# Side-chain swaps in a nanobody against a Bacillaceae Trm112 family protein

The site on this Trm112 family protein from Bacillaceae mixes aliphatic side chains with polar and charged groups, mostly on loops. A binder has to cover the former without stripping the latter of water and leaving them unpaired.

Target sequence: MYSILENLRCPICRKAFKRQDQVVLDIINTVIHRECYETTDRPLLPIKDEGTLRKLVATYEFFWDD

Starting nanobody (VHH): QVQLVESGGGLVQAGGSLRLSCAASGFTPGIDAYNWFRRAPGKEREFVAAILTSDGSTFYTDSVQGRFTISRDHAKNTVSLQMNSLRPEDTAVYYCAAVRNIRDEQYVYWGQGTRVTVSA

The predicted pose of the binder on its target:
């Protein structure tokens, strides 16, 4: 169950994610579009994982409902 | 509403050491990481170090690994950056930052910065 995904927004572009979007996951579990991460001049934290949102949602329990 | 105040900046010769401190006040529960960033003259602000509040894990940019140590005193709500073996290229304004990840938004709180000058 993934209710968090309904409201999840990229902190750079502020747009919602789609399950096939390429994303990065930073060291505090922030999800960011890969393209936004690569092109922004905003100071950013290190990345711990990357892939499709679908992959990350399947991999990390903090996306799952209680 | 987190306020961050850095201190400890100054002038130091290459090879020397300096300890920066960051006092956090206001509502600090829910902060996920405390960080140091720096801005050298003519450059963009860059990540230096982070410490996670969850388990105390630390992260460093490659150029400072082994020379700088981030630490946190939970009781005093302070974060420190011990900087050893300083080089002229470490010259920058150093910023403390607190990051909170709330479900649909990341919030970054910045201090005003403290200047570090490393002379040859």
């Amino acid at each position: 169950m993934y209710s968090i995904l309904e409201n999840l927004r990229c902190p750079i572009c502020r747009k919602a994610f789609k399950r096939q979007d390429q994303v990065v996951l930073d060291i505090i579990n922030t999800v960011i579009h890969r393209e936004c991460y690569e092109t922004t001049d905003r100071p950013l934290l290190p990345i711990k994982d990357e892939g499709t949102l679908r992959k990350l949602v399947a991999t990390y329990e903090f996306f799952w409902d209680d | 509403q987190v306020q961050l105040v850095e201190s400890g900046g100054g002038l130091v010769q290459a090879g020397g050491s300096l300890r920066l401190s960051c006092a956090a006040s206001g509502f600090t529960p829910g902060i996920d990481a405390y960080n140091w960033f720096r801005r050298a003259p003519g450059k963009e602000r860059e990540f230096v170090a982070a410490i996670l509040t969850s388990d105390g894990s630390t992260f460093y940019t490659d150029s400072v690994q082994g020379r700088f140590t981030i630490s946190r005193d939970h009781a005093k709500n302070t974060v420190s950056l011990q900087m050893n073996s300083l080089r002229p290229e470490d010259t920058a304004v150093y910023y403390c930052a607190a990051v909170r990840n709330i479900r649909d938004e990341q919030y970054v709180y910045w201090g005003q910065g403290t200047r570090v000058t490393v002379s040859a």

All structures and effects on binding were computed, not measured. Residues are numbered sequentially along each chain, without an antibody scheme, and every swap was made in the binder.

## Tyrosine in place of Leu52

The starting design had no reliably modelled pose, so the contacts of Leu52 in CDR2 were unknown. With tyrosine there, the mutant was predicted to bind worse. Its placement was also uncertain, leaving the decline unexplained.

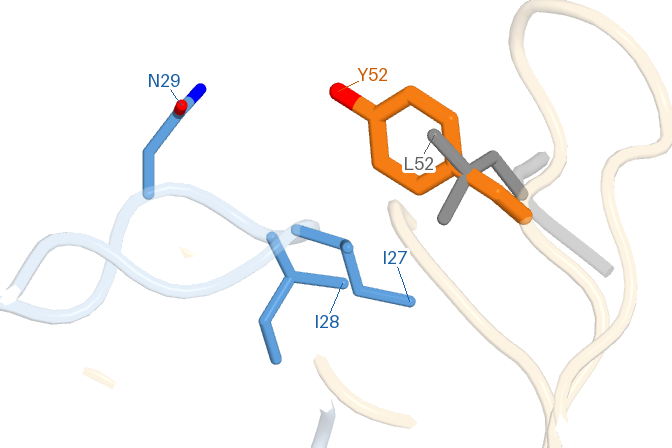
Tyrosine (orange) in place of Leu52 (gray), with target Ile27, Ile28 and Asn29 (blue). Here and below, any dashes link polar atoms that lie close in one sampled model; the text follows the consensus of the predictions, so the two can differ.

## Tyrosine in place of Asn101

Asn101 in CDR3, likewise without known partners, became tyrosine. This mutant was expected to be a weaker binder than the start. No dependable complex emerged to show why.

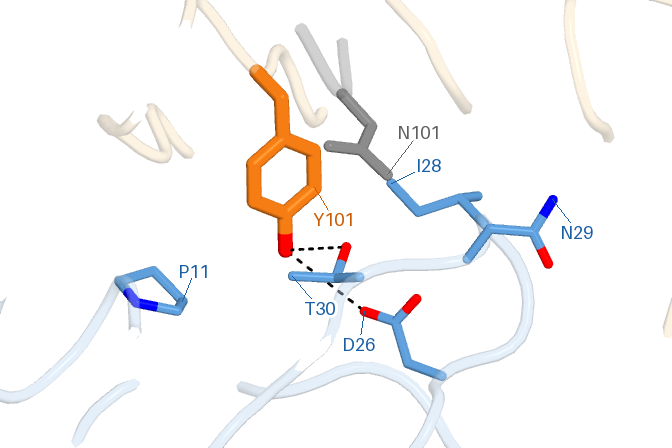
Tyrosine in place of Asn101, with target Ile28, Asn29 and Thr30.

## Phenylalanine, isoleucine and methionine in place of Ala50, Val99 and Arg103

These swaps enlarged Ala50 in CDR2 and Val99 in CDR3 and removed the charge of Arg103, all with unknown contacts. The combination was predicted to bind worse than the start. The added hydrophobic surface did not settle the pose, and no single swap could be blamed.

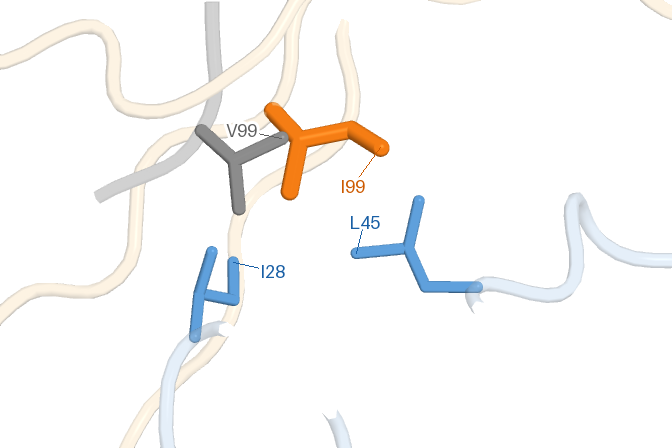
Isoleucine in place of Val99, with target Ile28 and Leu45.

## Valine, leucine and serine in place of Asn35, Arg103 and Asp104

Still on the unplaced starting design, polar Asn35 in CDR1 became valine, while charged Arg103 and Asp104 in CDR3 became leucine and serine. The mutant was predicted to bind far better and became the best design so far.

A credible pose appeared, with Val35 against target Leu45 and Leu103 against target Ile4 and Asn7. Ser104 only grazed target Leu8, Arg9 and Pro11. Nonpolar side chains probably suited the aliphatic partners, although the swaps' contributions could not be separated.

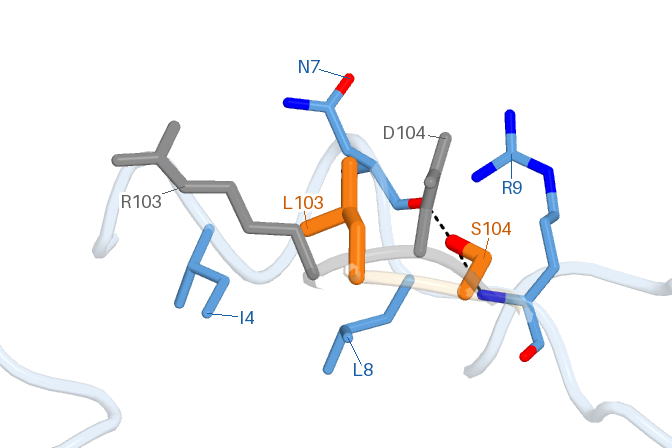
Serine and leucine in place of Asp104 and Arg103, with target Ile4, Asn7, Leu8 and Arg9.

## Tryptophan in place of Leu52

Leu52, now resting on target Ile27, was exchanged for tryptophan. The result was expected to be a much weaker binder than the best design so far. The complex could no longer be modelled reliably, perhaps because the indole was too bulky for the space beside Ile27.

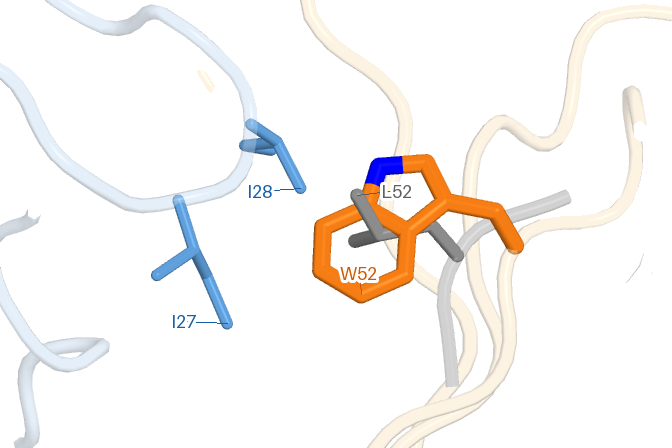
Tryptophan in place of Leu52, with target Ile27 and Ile28.

## Valine, leucine and tryptophan in place of Phe59, Ser104 and Glu105

Before these swaps, Phe59 in CDR2 lay against target Ile27, Ser104 skimmed the loop around target Arg9, and Glu105 in CDR3 formed a salt bridge with target Arg14. The triple mutant was predicted to bind worse.

Val59 touched target Ile27 and Pro46, Leu104 met target Asn7, and Trp105 leaned on Arg14. The new packing may not have repaid the lost ring and charge pair, but no swap was isolated.

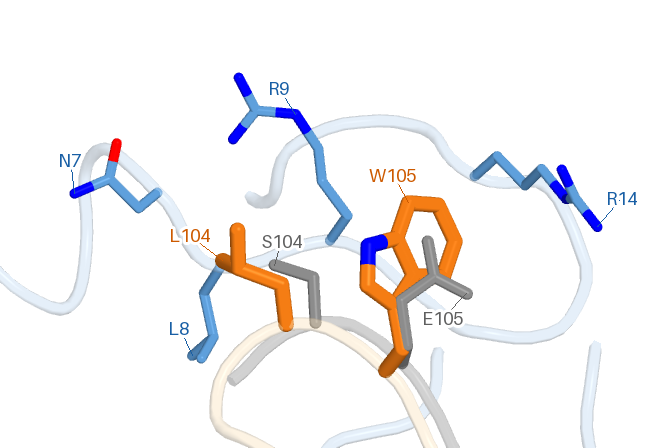
Leucine and tryptophan in place of Ser104 and Glu105, with target Asn7, Arg9 and Arg14.

## Asparagine in place of Ser104

Ser104, in marginal contact with target Leu8, Arg9 and Pro11, became asparagine. Expected to be a stronger binder, this mutant was carried forward as the best design so far.

Asn104 packed against target Leu8 and Val31 and hydrogen-bonded to the backbone of target Arg9 and Val31. Binder Asn101 gained a hydrogen bond to target Thr30, while Leu103 left target Ile4. An amide both donates and accepts hydrogen bonds, which probably let it link the target's loop and strand.

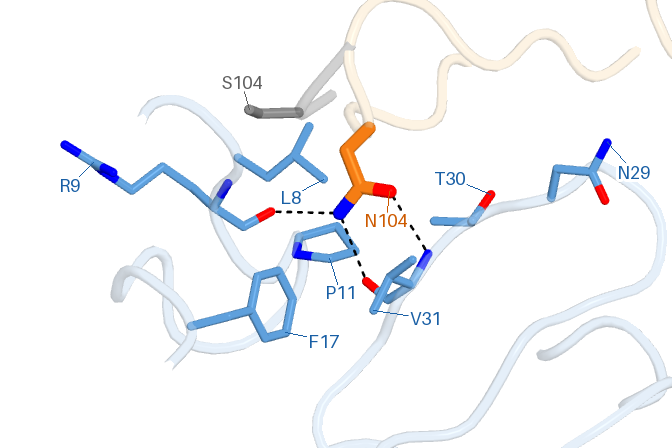
Asparagine in place of Ser104, with target Leu8, Arg9 and Val31.

## Threonine in place of Asn104

Threonine replaced the amide that linked target Arg9 and Val31. The mutant was predicted to bind far worse. Thr104 touched target Asn7 instead, and Leu103 returned to target Ile4. The short, branched side chain apparently could not span the backbone groups.

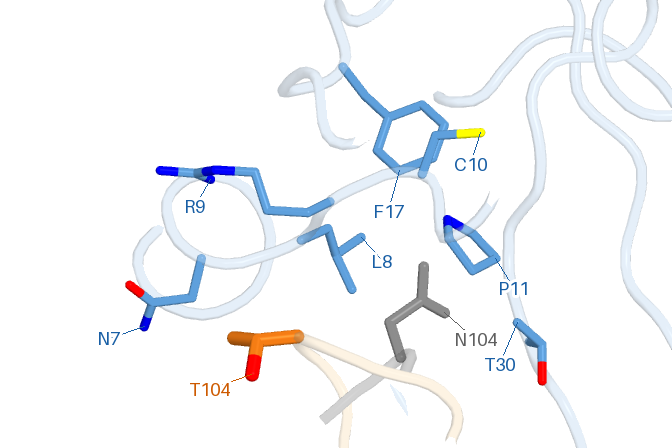
Threonine in place of Asn104, with target Asn7, Leu8 and Arg9.

## Alanine in place of Glu105

In the best design so far, Glu105 only brushed target Arg9 and Pro11. Trimming it to alanine left predicted binding about the same, and glutamate was retained. Ala105 made no persistent contact, suggesting that the position contributed little in this background.

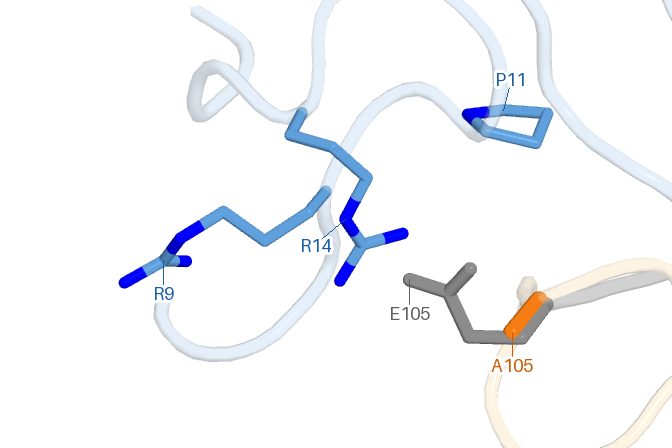
Alanine in place of Glu105, with target Arg9, Pro11 and Arg14.

## Isoleucine in place of Leu103

Leu103, by now scarcely touching target Leu8, was swapped for its isomer. The mutant was expected to bind about equally well, so leucine stayed. Ile103 had no lasting partner, and branching probably mattered little at this edge of the interface.

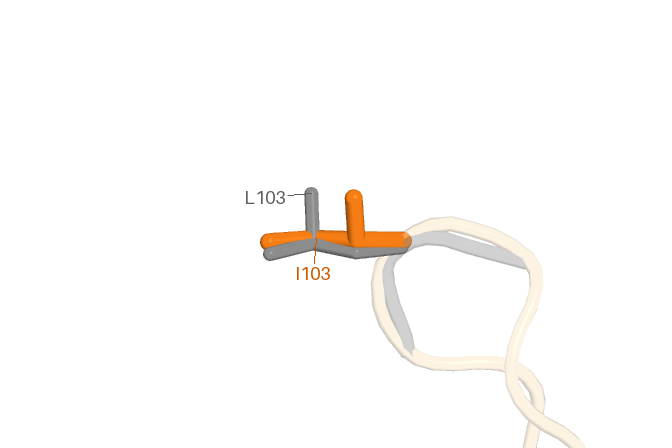
Isoleucine in place of Leu103, with no target residue near enough to draw.

## Glutamine in place of Asn104

Glutamine added a methylene to the side chain that held target Leu8, Arg9 and Val31. This was expected to be a far weaker binder.

Gln104 kept those contacts, added packing on target Thr30 and formed a backbone hydrogen bond with target Arg14. However, binder Asn101 lost its hydrogen bonds to the backbone of target Ile28 and Asn29. Accommodating the longer amide may have displaced the neighbouring part of CDR3.

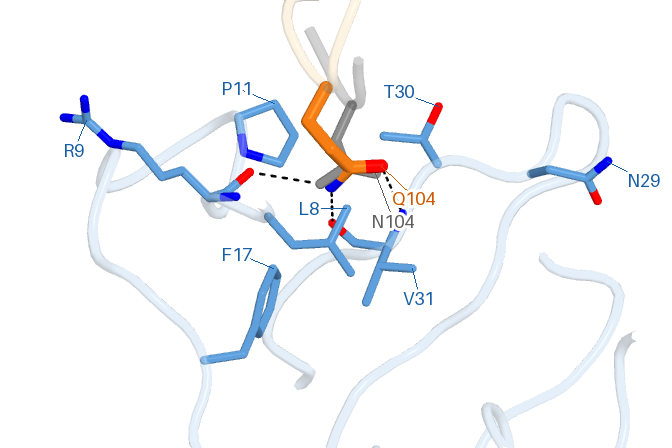
Glutamine in place of Asn104, with target Leu8, Arg9, Thr30 and Val31.

## Glycine in place of Asn104

Glycine removed the side chain bonded to target Arg9 and Val31 altogether. The mutant was predicted to bind worse. Gly104 made only glancing contact with target Leu8, Arg9 and Thr30, so lost hydrogen bonds and a looser loop were plausible causes.

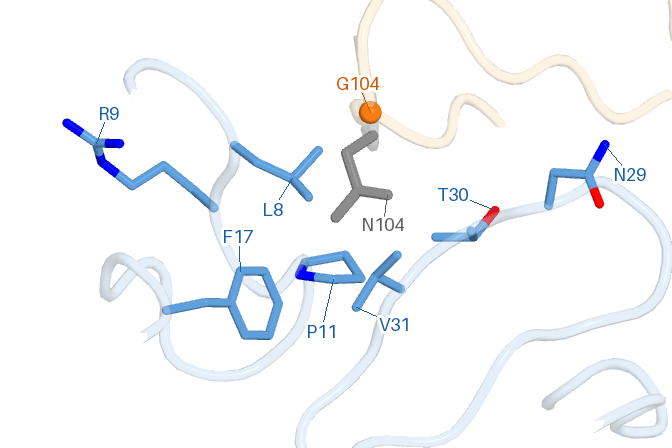
Glycine in place of Asn104, with target Leu8, Arg9, Thr30 and Val31.

## Leucine, tryptophan and tyrosine in place of Asp32, Val99 and Asn101

Asp32 in CDR1, Val99 and Asn101 all touched target Ile28, and Asn101 also hydrogen-bonded to target Thr30 and the backbone of Ile28 and Asn29. With all three enlarged, the nanobody was expected to be a weaker binder.

Leu32 and Trp99 still met Ile28, and Trp99 reached target Leu45, but Tyr101 kept only the Thr30 bond. Binder Phe47 lost Leu45, and Asn104 lost target Leu8 and Arg9. The combined bulk probably disturbed the fit of CDR3.

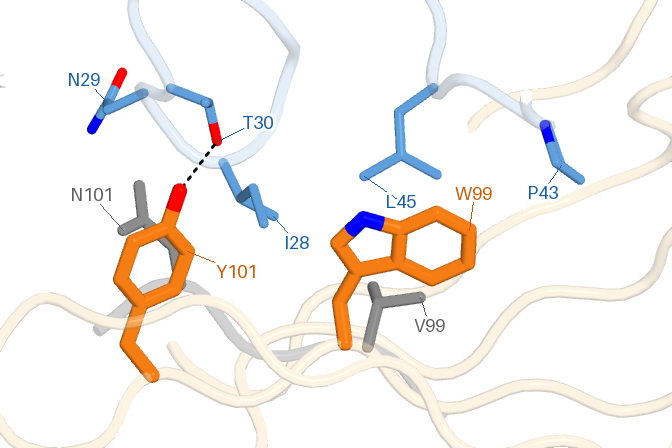
Tyrosine and tryptophan in place of Asn101 and Val99, with target Ile28, Thr30 and Leu45.

## Leucine in place of Asn104

Leucine offered roughly the shape of Asn104 without the amide that bonded target Arg9 and Val31. Predicted binding was far worse. Leu104 lay against target Asn7, while binder Asn101 lost its bond to target Asn29 and Gln106 its packing on target Thr30. Shape alone seemed insufficient to hold the loop in position.

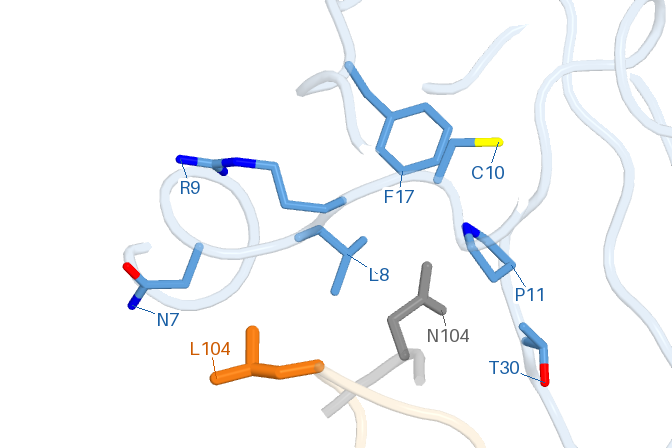
Leucine in place of Asn104, with target Asn7, Leu8 and Arg9.

## Tryptophan in place of Val108

Val108 in CDR3, which had no consistent target contact, became tryptophan. The mutant was predicted to bind better and took over as the best design so far. Trp108 covered target Pro43 and Leu45. Its broad indole probably buried a nonpolar patch that valine was too short to reach.

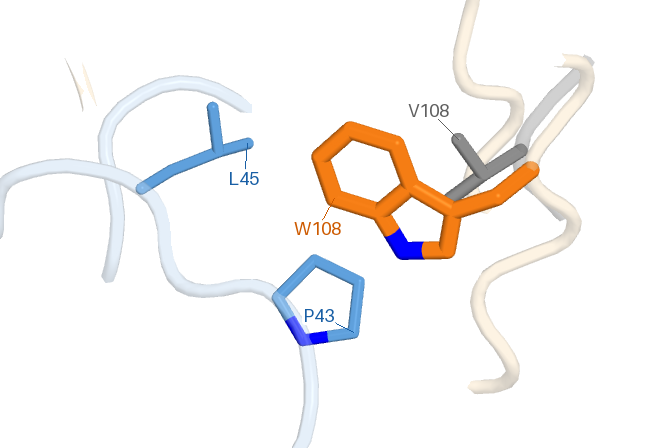
Tryptophan in place of Val108, with target Pro43 and Leu45.

## Glutamate in place of Asn104

With Trp108 present, Asn104 still engaged target Leu8, Arg9 and Val31. Glutamate there was expected to give a much weaker binder.

Glu104 rested on Arg9 without a salt bridge, and binder Asn101 gained packing on target Thr30 but lost its bond to target Asn29. A carboxylate cannot donate hydrogen bonds, which, with the extra length, likely made it a poor substitute.

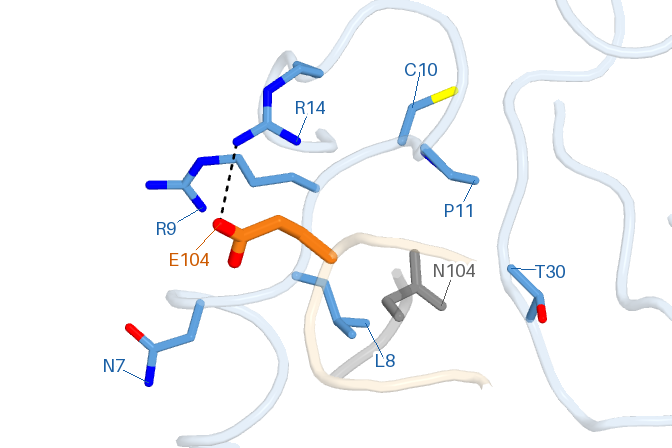
Glutamate in place of Asn104, with target Arg9, Arg14 and Thr30.

## Methionine, tryptophan and tyrosine in place of Ala33, Asn101 and Asn104

Larger residues replaced Ala33 in CDR1, which grazed target Ile28, and both asparagines that bonded the target's backbone. The mutant was predicted to bind far worse.

In a shifted pose, Met33 touched target Ile27, Ile28 and Leu45. Trp101 bonded the Ile28 backbone and met target Thr30 and Phe62, while Tyr104 lay on target Ile4 and Asn7. Binder Asp32, Leu52 and Gln106 lost target Ile28, Ile27 and Asp26, respectively. The new packing apparently did not offset the disruption.

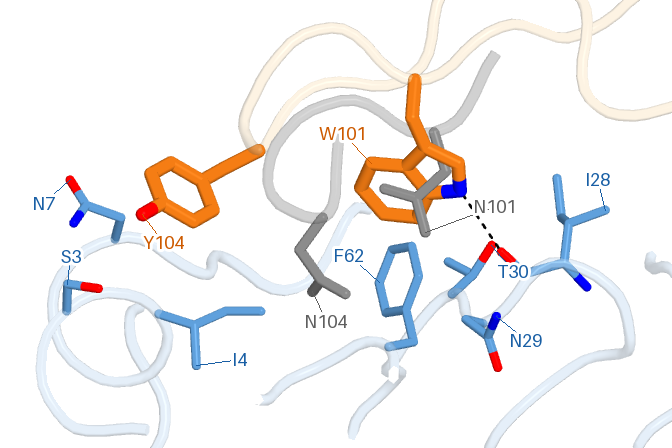
Tyrosine and tryptophan in place of Asn104 and Asn101, with the old binder overlaid on the new pose beside target Ile4, Asn7, Ile28 and Phe62.

## Lysine in place of Val99

Val99, a nonpolar partner of target Ile28, became lysine. A much weaker binder was expected.

Lys99 hydrogen-bonded to target Thr30 and the backbone of Ile28 and Asn29, and the pose moved. Binder Ala33, Phe37 and Phe47 gained packing, but Asp32 and Leu52 lost theirs, and Asn101 lost its Ile28 bond. Lysine may have competed for Asn101's partners while bringing a charge into nonpolar surroundings.

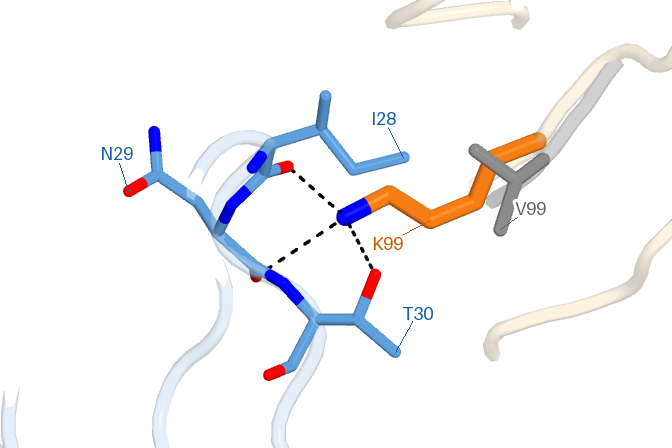
Lysine in place of Val99, with the old binder overlaid on the new pose beside target Ile28, Asn29 and Thr30.

## Isoleucine in place of Asn104

Isoleucine replaced the asparagine seated against target Leu8, Arg9 and Val31. This mutant was predicted to bind worse. Ile104 touched target Asn7 and Leu103 regained target Ile4, which probably could not make up for the missing backbone hydrogen bonds.

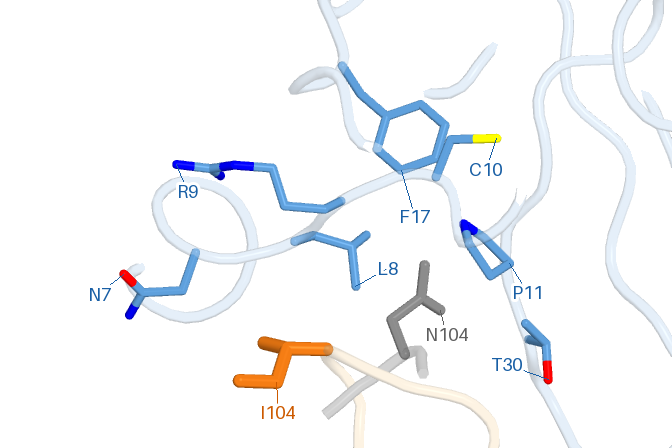
Isoleucine in place of Asn104, with target Asn7, Leu8 and Arg9.

## The final design and the target's preferences

Best design overall: QVQLVESGGGLVQAGGSLRLSCAASGFTPGIDAYVWFRRAPGKEREFVAAILTSDGSTFYTDSVQGRFTISRDHAKNTVSLQMNSLRPEDTAVYYCAAVRNILNEQYWYWGQGTRVTVSA

It carried valine in place of Asn35, leucine in place of Arg103, asparagine in place of Asp104 and tryptophan in place of Val108, and was predicted to bind far better than the start.

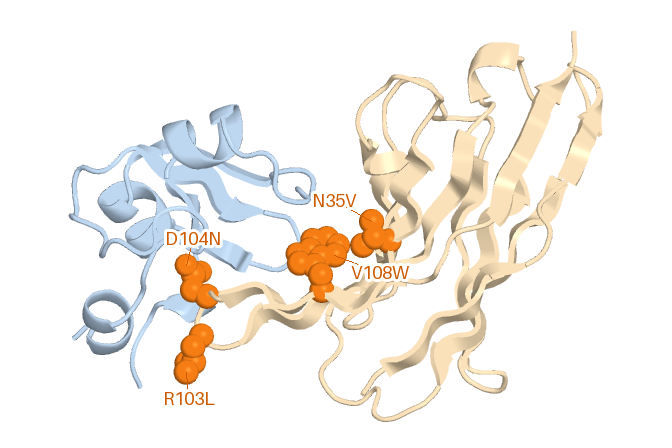
The final complex, with the target pale blue, the binder pale orange and side chains that differ from the start as orange spheres.

The predictions favored a polar centre built on short amides. Binder Asn104 bonded the backbone of target Arg9 and Val31, and every alternative tried there fared worse. Asn101 engaged target Ile28, Asn29 and Thr30, supported by Gln106 on target Asp26 and Thr30.

Around this centre, the models favored close packing. Binder Leu52 and Phe59 covered target Ile27, while Val99 and Asp32 met target Ile28. The target's Pro43, Leu45 and Pro46 patch accepted a small aliphatic Val35, a large aromatic Trp108 and framework Phe37, Phe47 and Trp110. Binder Arg45 also lay on Pro43 and bonded the backbone of target Asp41. Binder positions 103 and 105 each tolerated a swap, although Glu105 paired with target Arg14 in the final model.

The predictions disfavored replacing either central asparagine, placing lysine at binder position 99 or putting aromatic bulk at 52. They favored added size where it reached uncovered nonpolar surface and left the backbone hydrogen bonds intact.